Designing a minibinder against a DUF305 domain-containing protein

This site on a DUF305 domain-containing protein from Intrasporangiaceae poses a mixed chemical problem. Its largely helical surface sets hydrophobic side chains among serines and charges of both signs, so a binder has to cover nonpolar atoms without stranding polar groups away from water. Nothing here was measured at the bench: both the structures and the effects of edits are computed predictions.

The target sequence: MGALVCLVLSGCVVPARDGAAYQEDASQSLQSATSAVRSAELALQSWLDGRMPGTSADVVVTDAEGALGPIDVAFGGVDPPSRDSDKVRSDVVGLLGDAEDALAQSRIAVRRDDPEGVRAALDALDKAAADLEATTATLR

The 83-residue starting binder: MSKKIKTIIDNLYLFMKYNRKFYITMIILIGDPELFKELIEAAKKMPEEERKKLLEVFKKGLEESGGNEKLKKAFEELIKAVS

Predicted starting complex, target first:
Amino acid sequence: MGALVCLVLSGCVVPARDGAAYQEDASQSLQSATSAVRSAELALQSWLDGRMPGTSADVVVTDAEGALGPIDVAFGGVDPPSRDSDKVRSDVVGLLGDAEDALAQSRIAVRRDDPEGVRAALDALDKAAADLEATTATLR
Amino acid sequence: MSKKIKTIIDNLYLFMKYNRKFYITMIILIGDPELFKELIEAAKKMPEEERKKLLEVFKKGLEESGGNEKLKKAFEELIKAVS
Repeated sequence: MGALVCLVLSGCVVPARDGAAYQEDASQSLQSATSAVRSAELALQSWLDGRMPGTSADVVVTDAEGALGPIDVAFGGVDPPSRDSDKVRSDVVGLLGDAEDALAQSRIAVRRDDPEGVRAALDALDKAAADLEATTATLR
Repeated sequence: MSKKIKTIIDNLYLFMKYNRKFYITMIILIGDPELFKELIEAAKKMPEEERKKLLEVFKKGLEESGGNEKLKKAFEELIKAVS
């Protein structure tokens, strides 16, 4: 019984009990995604500046992209408990998708050794991170 | 403190119990010596209470470095800087 209660509160596979619990799930998902996106930004910028090898930047961006998929699946699988929460779900799912797209763009550009593509990816990452952070702030 | 260093510190605090995030953050620091130096300088300027929290994180990272000499050396240097 105790183990089942702990698993339910992990927020991965069950509906949220109420709007406050749902907002907490959303906030955790957004913060995790922000960390991944901002880490990719650091790696791409260091690569552009000639301080980081492409192999290290590739590892960071690829791992950040790999972290986003499970976050998107886990949050997207939590049903909003009411219509009042439908906008939160729509906003978060959209932002996670934008973050995934920016990370994929980053991976492609780094693997091509393409500085112009990396600059464009940095712009996409910065916008994605800013939007994630702004939405997180509305849930506090 | 710069936005870059805040990101690194936040990652180190919030994701310490997930070794994957530790690994990614250390790849960044090892791969970017200028950023590593910037982190050390920022850590030296932190209030004692925050430095103690970072020291705890770095000691745990050192214990979990296994046989990876680059990680071990990086954590040893970070521990020295905040001690």

Each mutant is made from the working design, the best so far, and compared with it. Edits always refer to the binder.

Mutant 1 is F15W/D32E. Phe15, in helix 1, has no consistent target contact, while the loop residue Asp32 hydrogen-bonds to target Ser46 and forms a salt bridge with target Arg51. The mutant is predicted to bind worse. It cannot be placed reliably on the target, so either edit could be responsible.

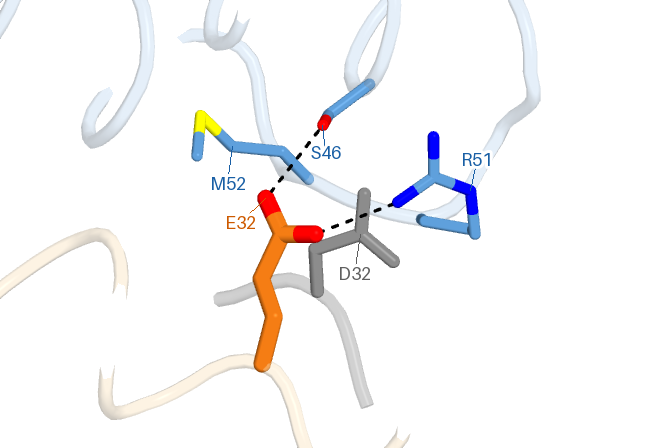
D32E beside target Ser46, Arg51 and Met52, with the old side chain gray, the new one orange and target residues blue. Only one of the repeated predictions is pictured each time, with dashes for its possible hydrogen bonds; some don't hold up in repeat predictions, and the text doesn't count them.

Mutant 2, K21H/D32N, changes the same aspartate along with Lys21, a loop residue that grazes target Ser32 and Ser35. It is far inferior by the score, and its docking is uncertain. Asparagine keeps roughly the shape of aspartate without the charge, so a lost salt bridge is a plausible cause.

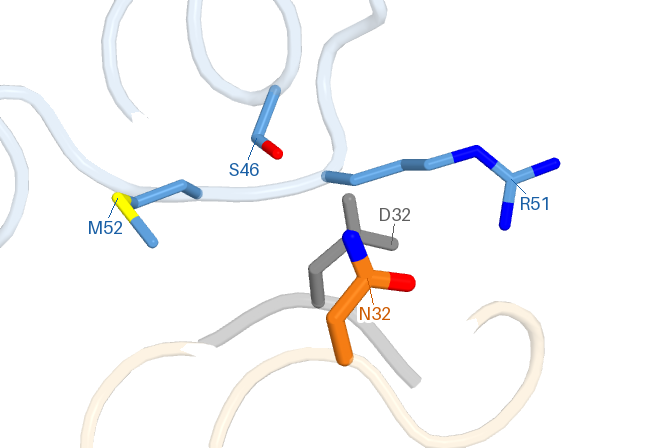
D32N with target Ser46, Arg51 and Met52.

Mutant 3 is K3L/E34D. Lys3, in helix 1, lies near the similarly charged target Arg38, and Glu34, in helix 3, pairs with target Arg51. Predicted binding is worse, with no dependable placement. The shorter acid may reach Arg51 less easily, though the edits cannot be separated.

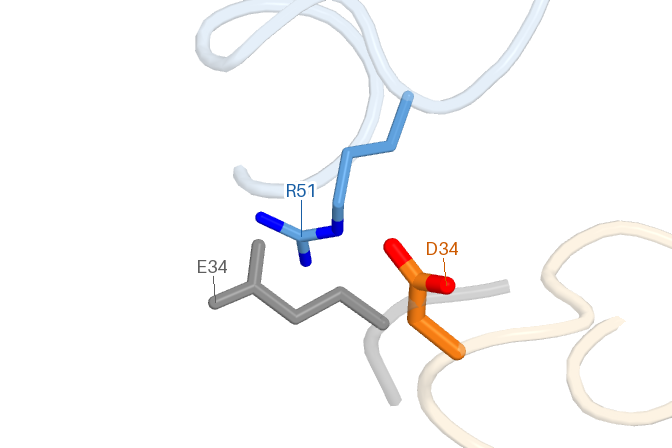
E34D with target Arg51.

In mutant 4, K4L/D32S, Asp32 is replaced together with Lys4, which rests against target Leu42 near the positive Arg51. This one is predicted to bind far worse. No clear binding mode emerges, and the missing negative charge at position 32 is again a suspect.

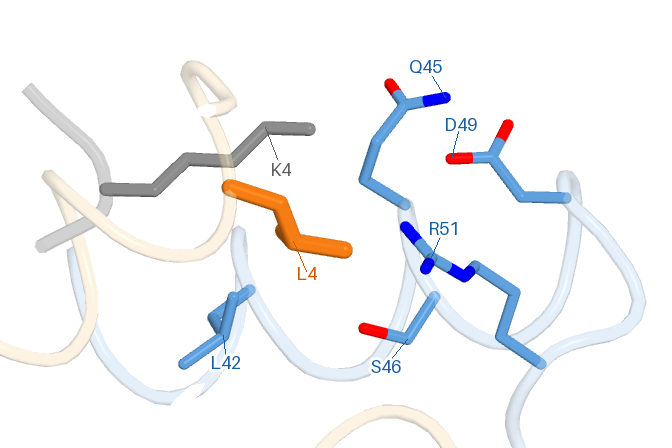
K4L among target Leu42, Gln45, Ser46, Asp49 and Arg51.

Mutant 5, T7I, replaces a helix 1 threonine lying against target Arg38 and Leu42. It is superior by the score and becomes the working design. Ile7 keeps both neighbors, while binder Leu14 and Tyr18 gain contact with target Gln31. A fully nonpolar side chain probably suits the leucine and the arginine's hydrocarbon stem better than a hydroxyl does.

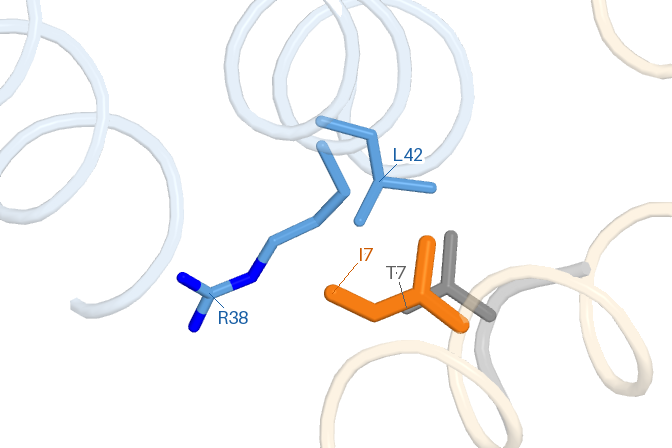
T7I with target Arg38 and Leu42.

Mutant 6 is K17E/Y18F/R20D, around the end of helix 1. Lys17 brushes target Gln31, Tyr18 touches target Gln28 and hydrogen-bonds to Gln31, and Arg20 skims target Ser32 and Ile71. The combination is predicted to bind worse. None of the new residues holds a contact, and binder Leu14 leaves Gln31. Losing the tyrosine hydroxyl may contribute, as may the charge reversals.

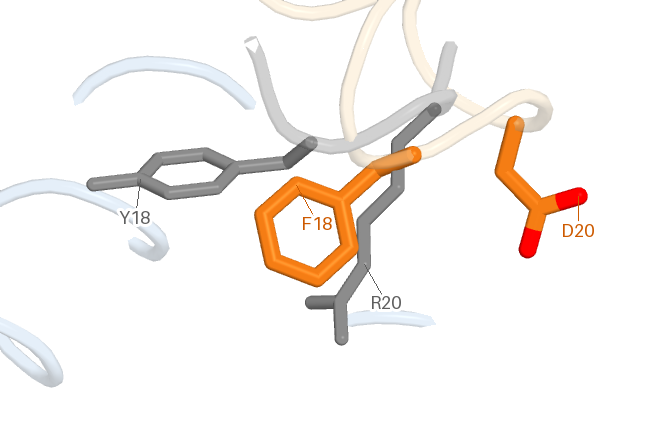
Y18F and R20D, with the old binder overlaid on the new pose and no target residue near enough to draw.

Mutant 7, K4Q/Y18V, replaces that tyrosine and Lys4, which now bridges to target Asp49 as well as touching Leu42. By the score it is far inferior. Gln4 retains only the Leu42 contact, Val18 has no stable partner, and Leu14 loses target Gln31. A new salt bridge from binder Arg20 to target Asp63 apparently fails to compensate.

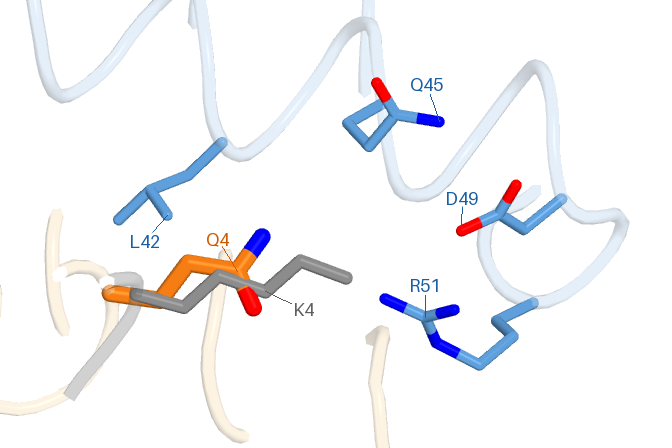
K4Q with target Leu42, Gln45, Asp49 and Arg51.

Mutant 8, K4Q/I28V, pairs the same lysine edit with one in helix 2, where Ile28 meets target Ser39, Leu42 and Val60. It is predicted to bind better, and both edits are kept. Gln4 touches Leu42, Val28 retains Leu42 and Val60, and binder Asn11 settles against target Ser35, although Tyr18 loses target Gln31. These contacts do not clearly explain the gain, but the result points toward Y18V as the trouble in mutant 7.

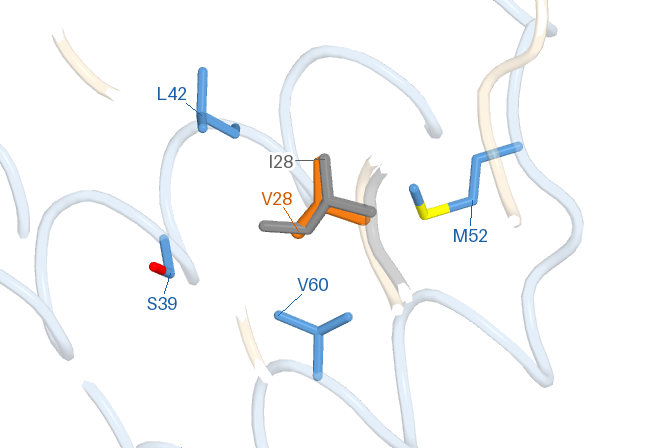
I28V among target Ser39, Leu42, Met52 and Val60.

Mutant 9 is I24T/D32E. Ile24, in helix 2, leans on target Asp63, and Asp32 still holds target Ser46 and Arg51. The pair is far inferior by the score and yields no trustworthy complex. Glutamate at 32 has now appeared in two losses, suggesting that length matters there as well as charge.

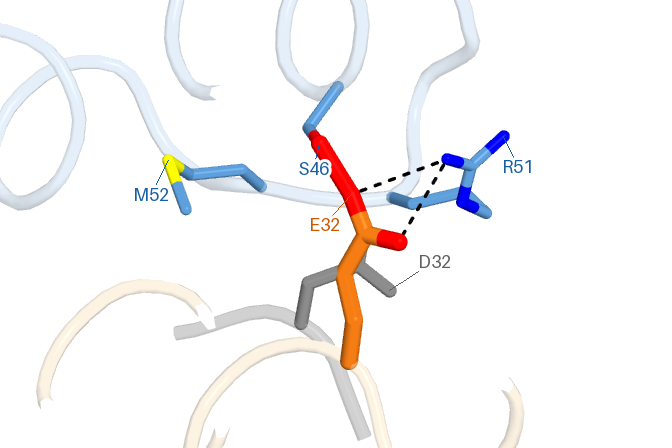
D32E next to target Ser46, Arg51 and Met52.

Mutant 10, Q4I/I7F/N11S, alters one face of helix 1. Gln4 and Ile7 share target Leu42, Ile7 also meets Arg38, and Asn11 hydrogen-bonds to target Ser35 and Ser39. Predicted binding is far worse, and the placement is too uncertain to read. Phenylalanine may be too bulky, or serine too short.

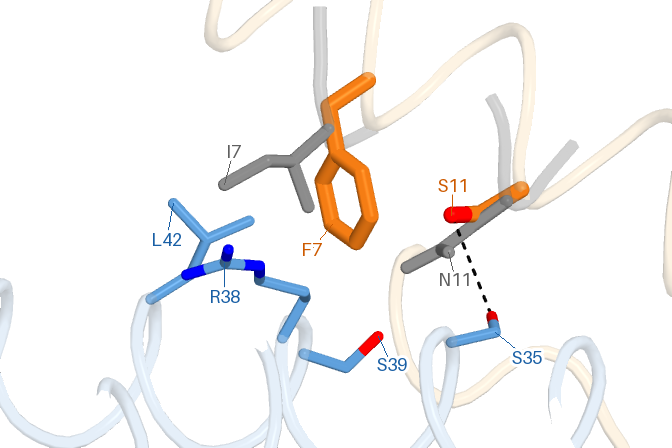
I7F and N11S with target Ser35, Arg38, Ser39 and Leu42.

Mutant 11 is T25L, at a helix 2 threonine in glancing contact with target Ser39. It is inferior by the score. Leu25 only skims target Ser39 and Leu42, and binder Ile8 comes off Leu42, though Tyr18 regains target Gln31. The larger side chain may disturb neighboring packing while adding little of its own.

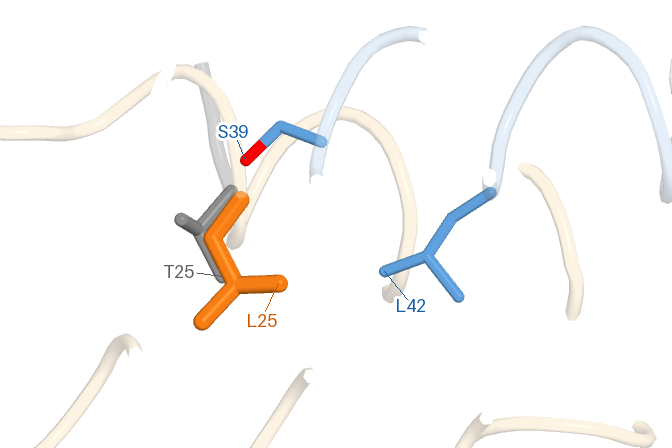
T25L with target Ser39 and Leu42.

Mutant 12, G31F, changes the end of helix 2, where glycine scarcely reaches target Arg51, Met52 and Pro53. It is about level by the score and is not kept. Phe31 lies against target Met52 and Ser56, and binder Thr25 gains a hydrogen bond to target Ser39, so added contact alone does not ensure improvement.

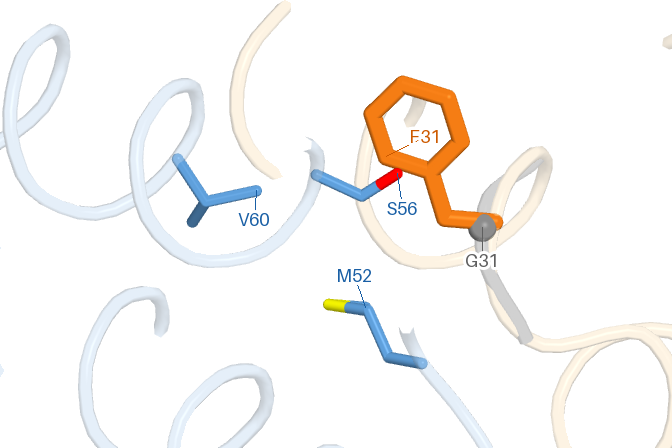
G31F with target Met52, Ser56 and Val60.

Mutant 13 is Y18N/I27K. Tyr18 now rests only on target Gln28, while Ile27, in helix 2, covers target Val59 and Val60. The mutant is predicted to bind better and becomes the working design. Lys27 keeps Val59 and forms a salt bridge with target Asp63, Asn18 grazes target Ser32, and Thr25 hydrogen-bonds to target Ser39. Lysine plausibly suits this border by offering both a nonpolar stem and a charged tip, though neither edit is tested alone.

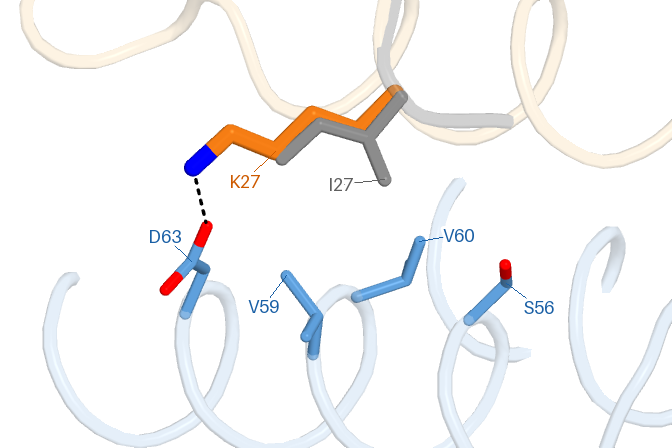
I27K with target Ser56, Val59, Val60 and Asp63.

Mutant 14, D32L/P33A, replaces the aspartate bonded to target Ser46 and Arg51, plus the helix 3 proline that brushes Arg51. It proves far inferior by the score, with no reliable docking. Leucine cannot make the aspartate's polar bonds, and removing proline may loosen the turn.

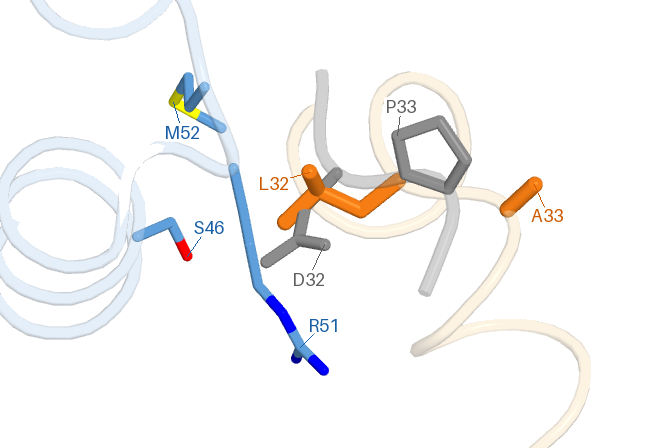
D32L and P33A with target Ser46, Arg51 and Met52.

Mutant 15 is I7E/T25H. Ile7 sits on target Arg38 and Leu42, and Thr25 bonds to target Ser39. The result is predicted to bind far worse. Glu7 keeps Arg38 but loses Leu42 and approaches the negative target Glu41. His25 makes a backbone-mediated hydrogen bond with Ser39, while binder Asn11 loses its bond to that serine. Repulsion and lost nonpolar packing probably both contribute.

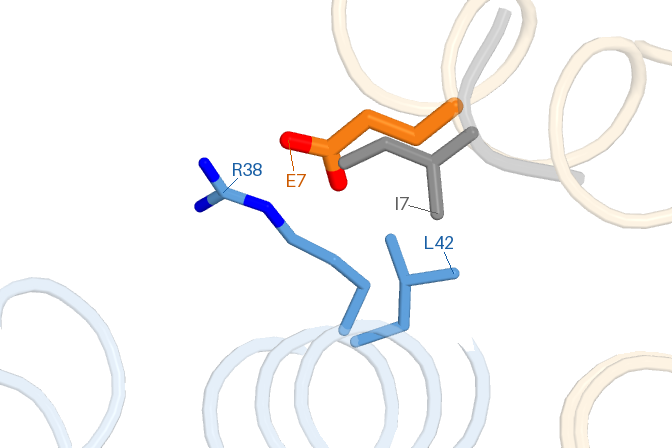
I7E with target Arg38 and Leu42.

Mutant 16 is N19Q/I24R/G31F. The loop residue Asn19 has no regular partner, Ile24 contacts target Ser39, Asp63 and Ala64, and Gly31 lightly meets the patch around target Met52. By the score, this is far inferior. Gln19 stays free, Arg24 bridges to Asp63 amid target Ala36, Ser39 and Ala64, and Phe31 meets Met52 and Ser56. Binder Asp32 loses its packing against target Ser46. Since G31F was neutral earlier, crowding by arginine is a reasonable guess.

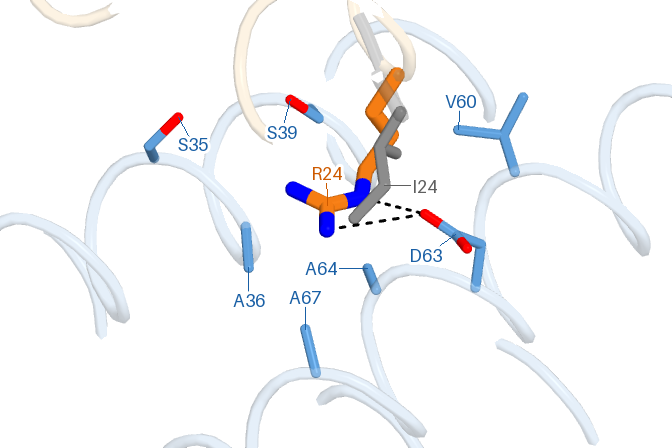
I24R with target residues including Ala36, Ser39, Asp63 and Ala64.

Mutant 17 is N11D/I30V/G31F. Asn11 hydrogen-bonds to target Ser35 and Ser39, Ile30 in helix 2 makes no lasting contact, and Gly31 again just reaches the target's Met52 patch. It is superior by the score, and all three edits are kept. Asp11 bonds only to Ser35, Val30 remains uninvolved, and Phe31 spreads across target Met52, Ser56, Val59 and Val60. Binder Lys3 gains a salt bridge to target Glu41, while Gln4 engages target Gln45 and the Leu42 backbone. Broader burial of the ring may help, but given its earlier results, any benefit seems to depend on the surrounding sequence.

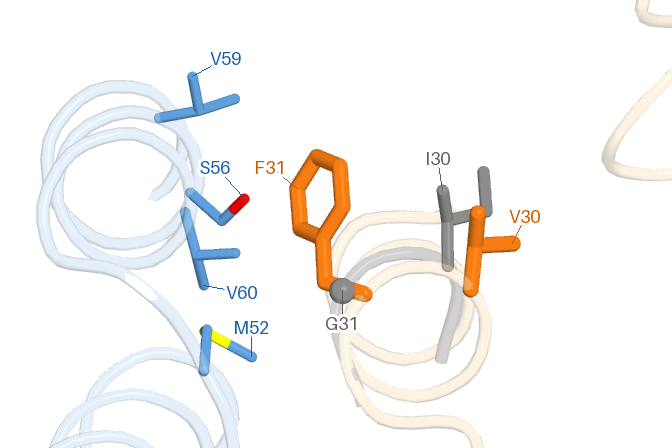
G31F and I30V with target Met52, Ser56, Val59 and Val60.

Mutant 17 is the best overall, carrying K4Q/T7I/N11D/Y18N/I27K/I28V/I30V/G31F. It is predicted to bind far better than the starting binder, with a confidently modelled interface.

Its sequence: MSKQIKIIIDDLYLFMKNNRKFYITMKVLVFDPELFKELIEAAKKMPEEERKKLLEVFKKGLEESGGNEKLKKAFEELIKAVS

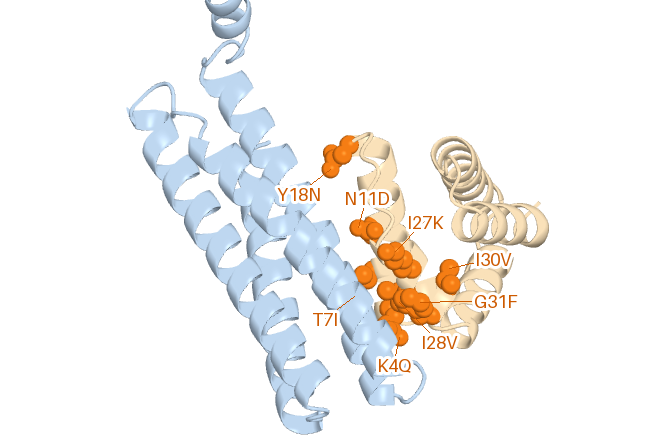
The whole final complex, with the target pale blue, the binder pale orange and side chains that differ from the start as orange spheres.

The predictions favor a nonpolar center of moderately sized side chains: binder Ile7, Ile8 and Val28 around target Leu42, with Ile24 against target Ala64. Of the retained edits, only T7I improves the design in a test of its own. Phe31 can extend this center over target Met52 and Val60 in a suitable background.

Around that center, they favor matched polar groups. These are binder Gln4 by the target's Leu42 backbone, Asp11 and Thr25 on target Ser35 and Ser39 respectively, Lys27 opposite target Asp63, and Asp32 on target Ser46 and Arg51. Every mutant replacing Asp32 is predicted to bind worse, although each carries a second edit. The predictions also argue against leucine at binder position 25 and, less directly, against histidine there, an acid or aromatic ring at 7, and threonine or arginine at 24.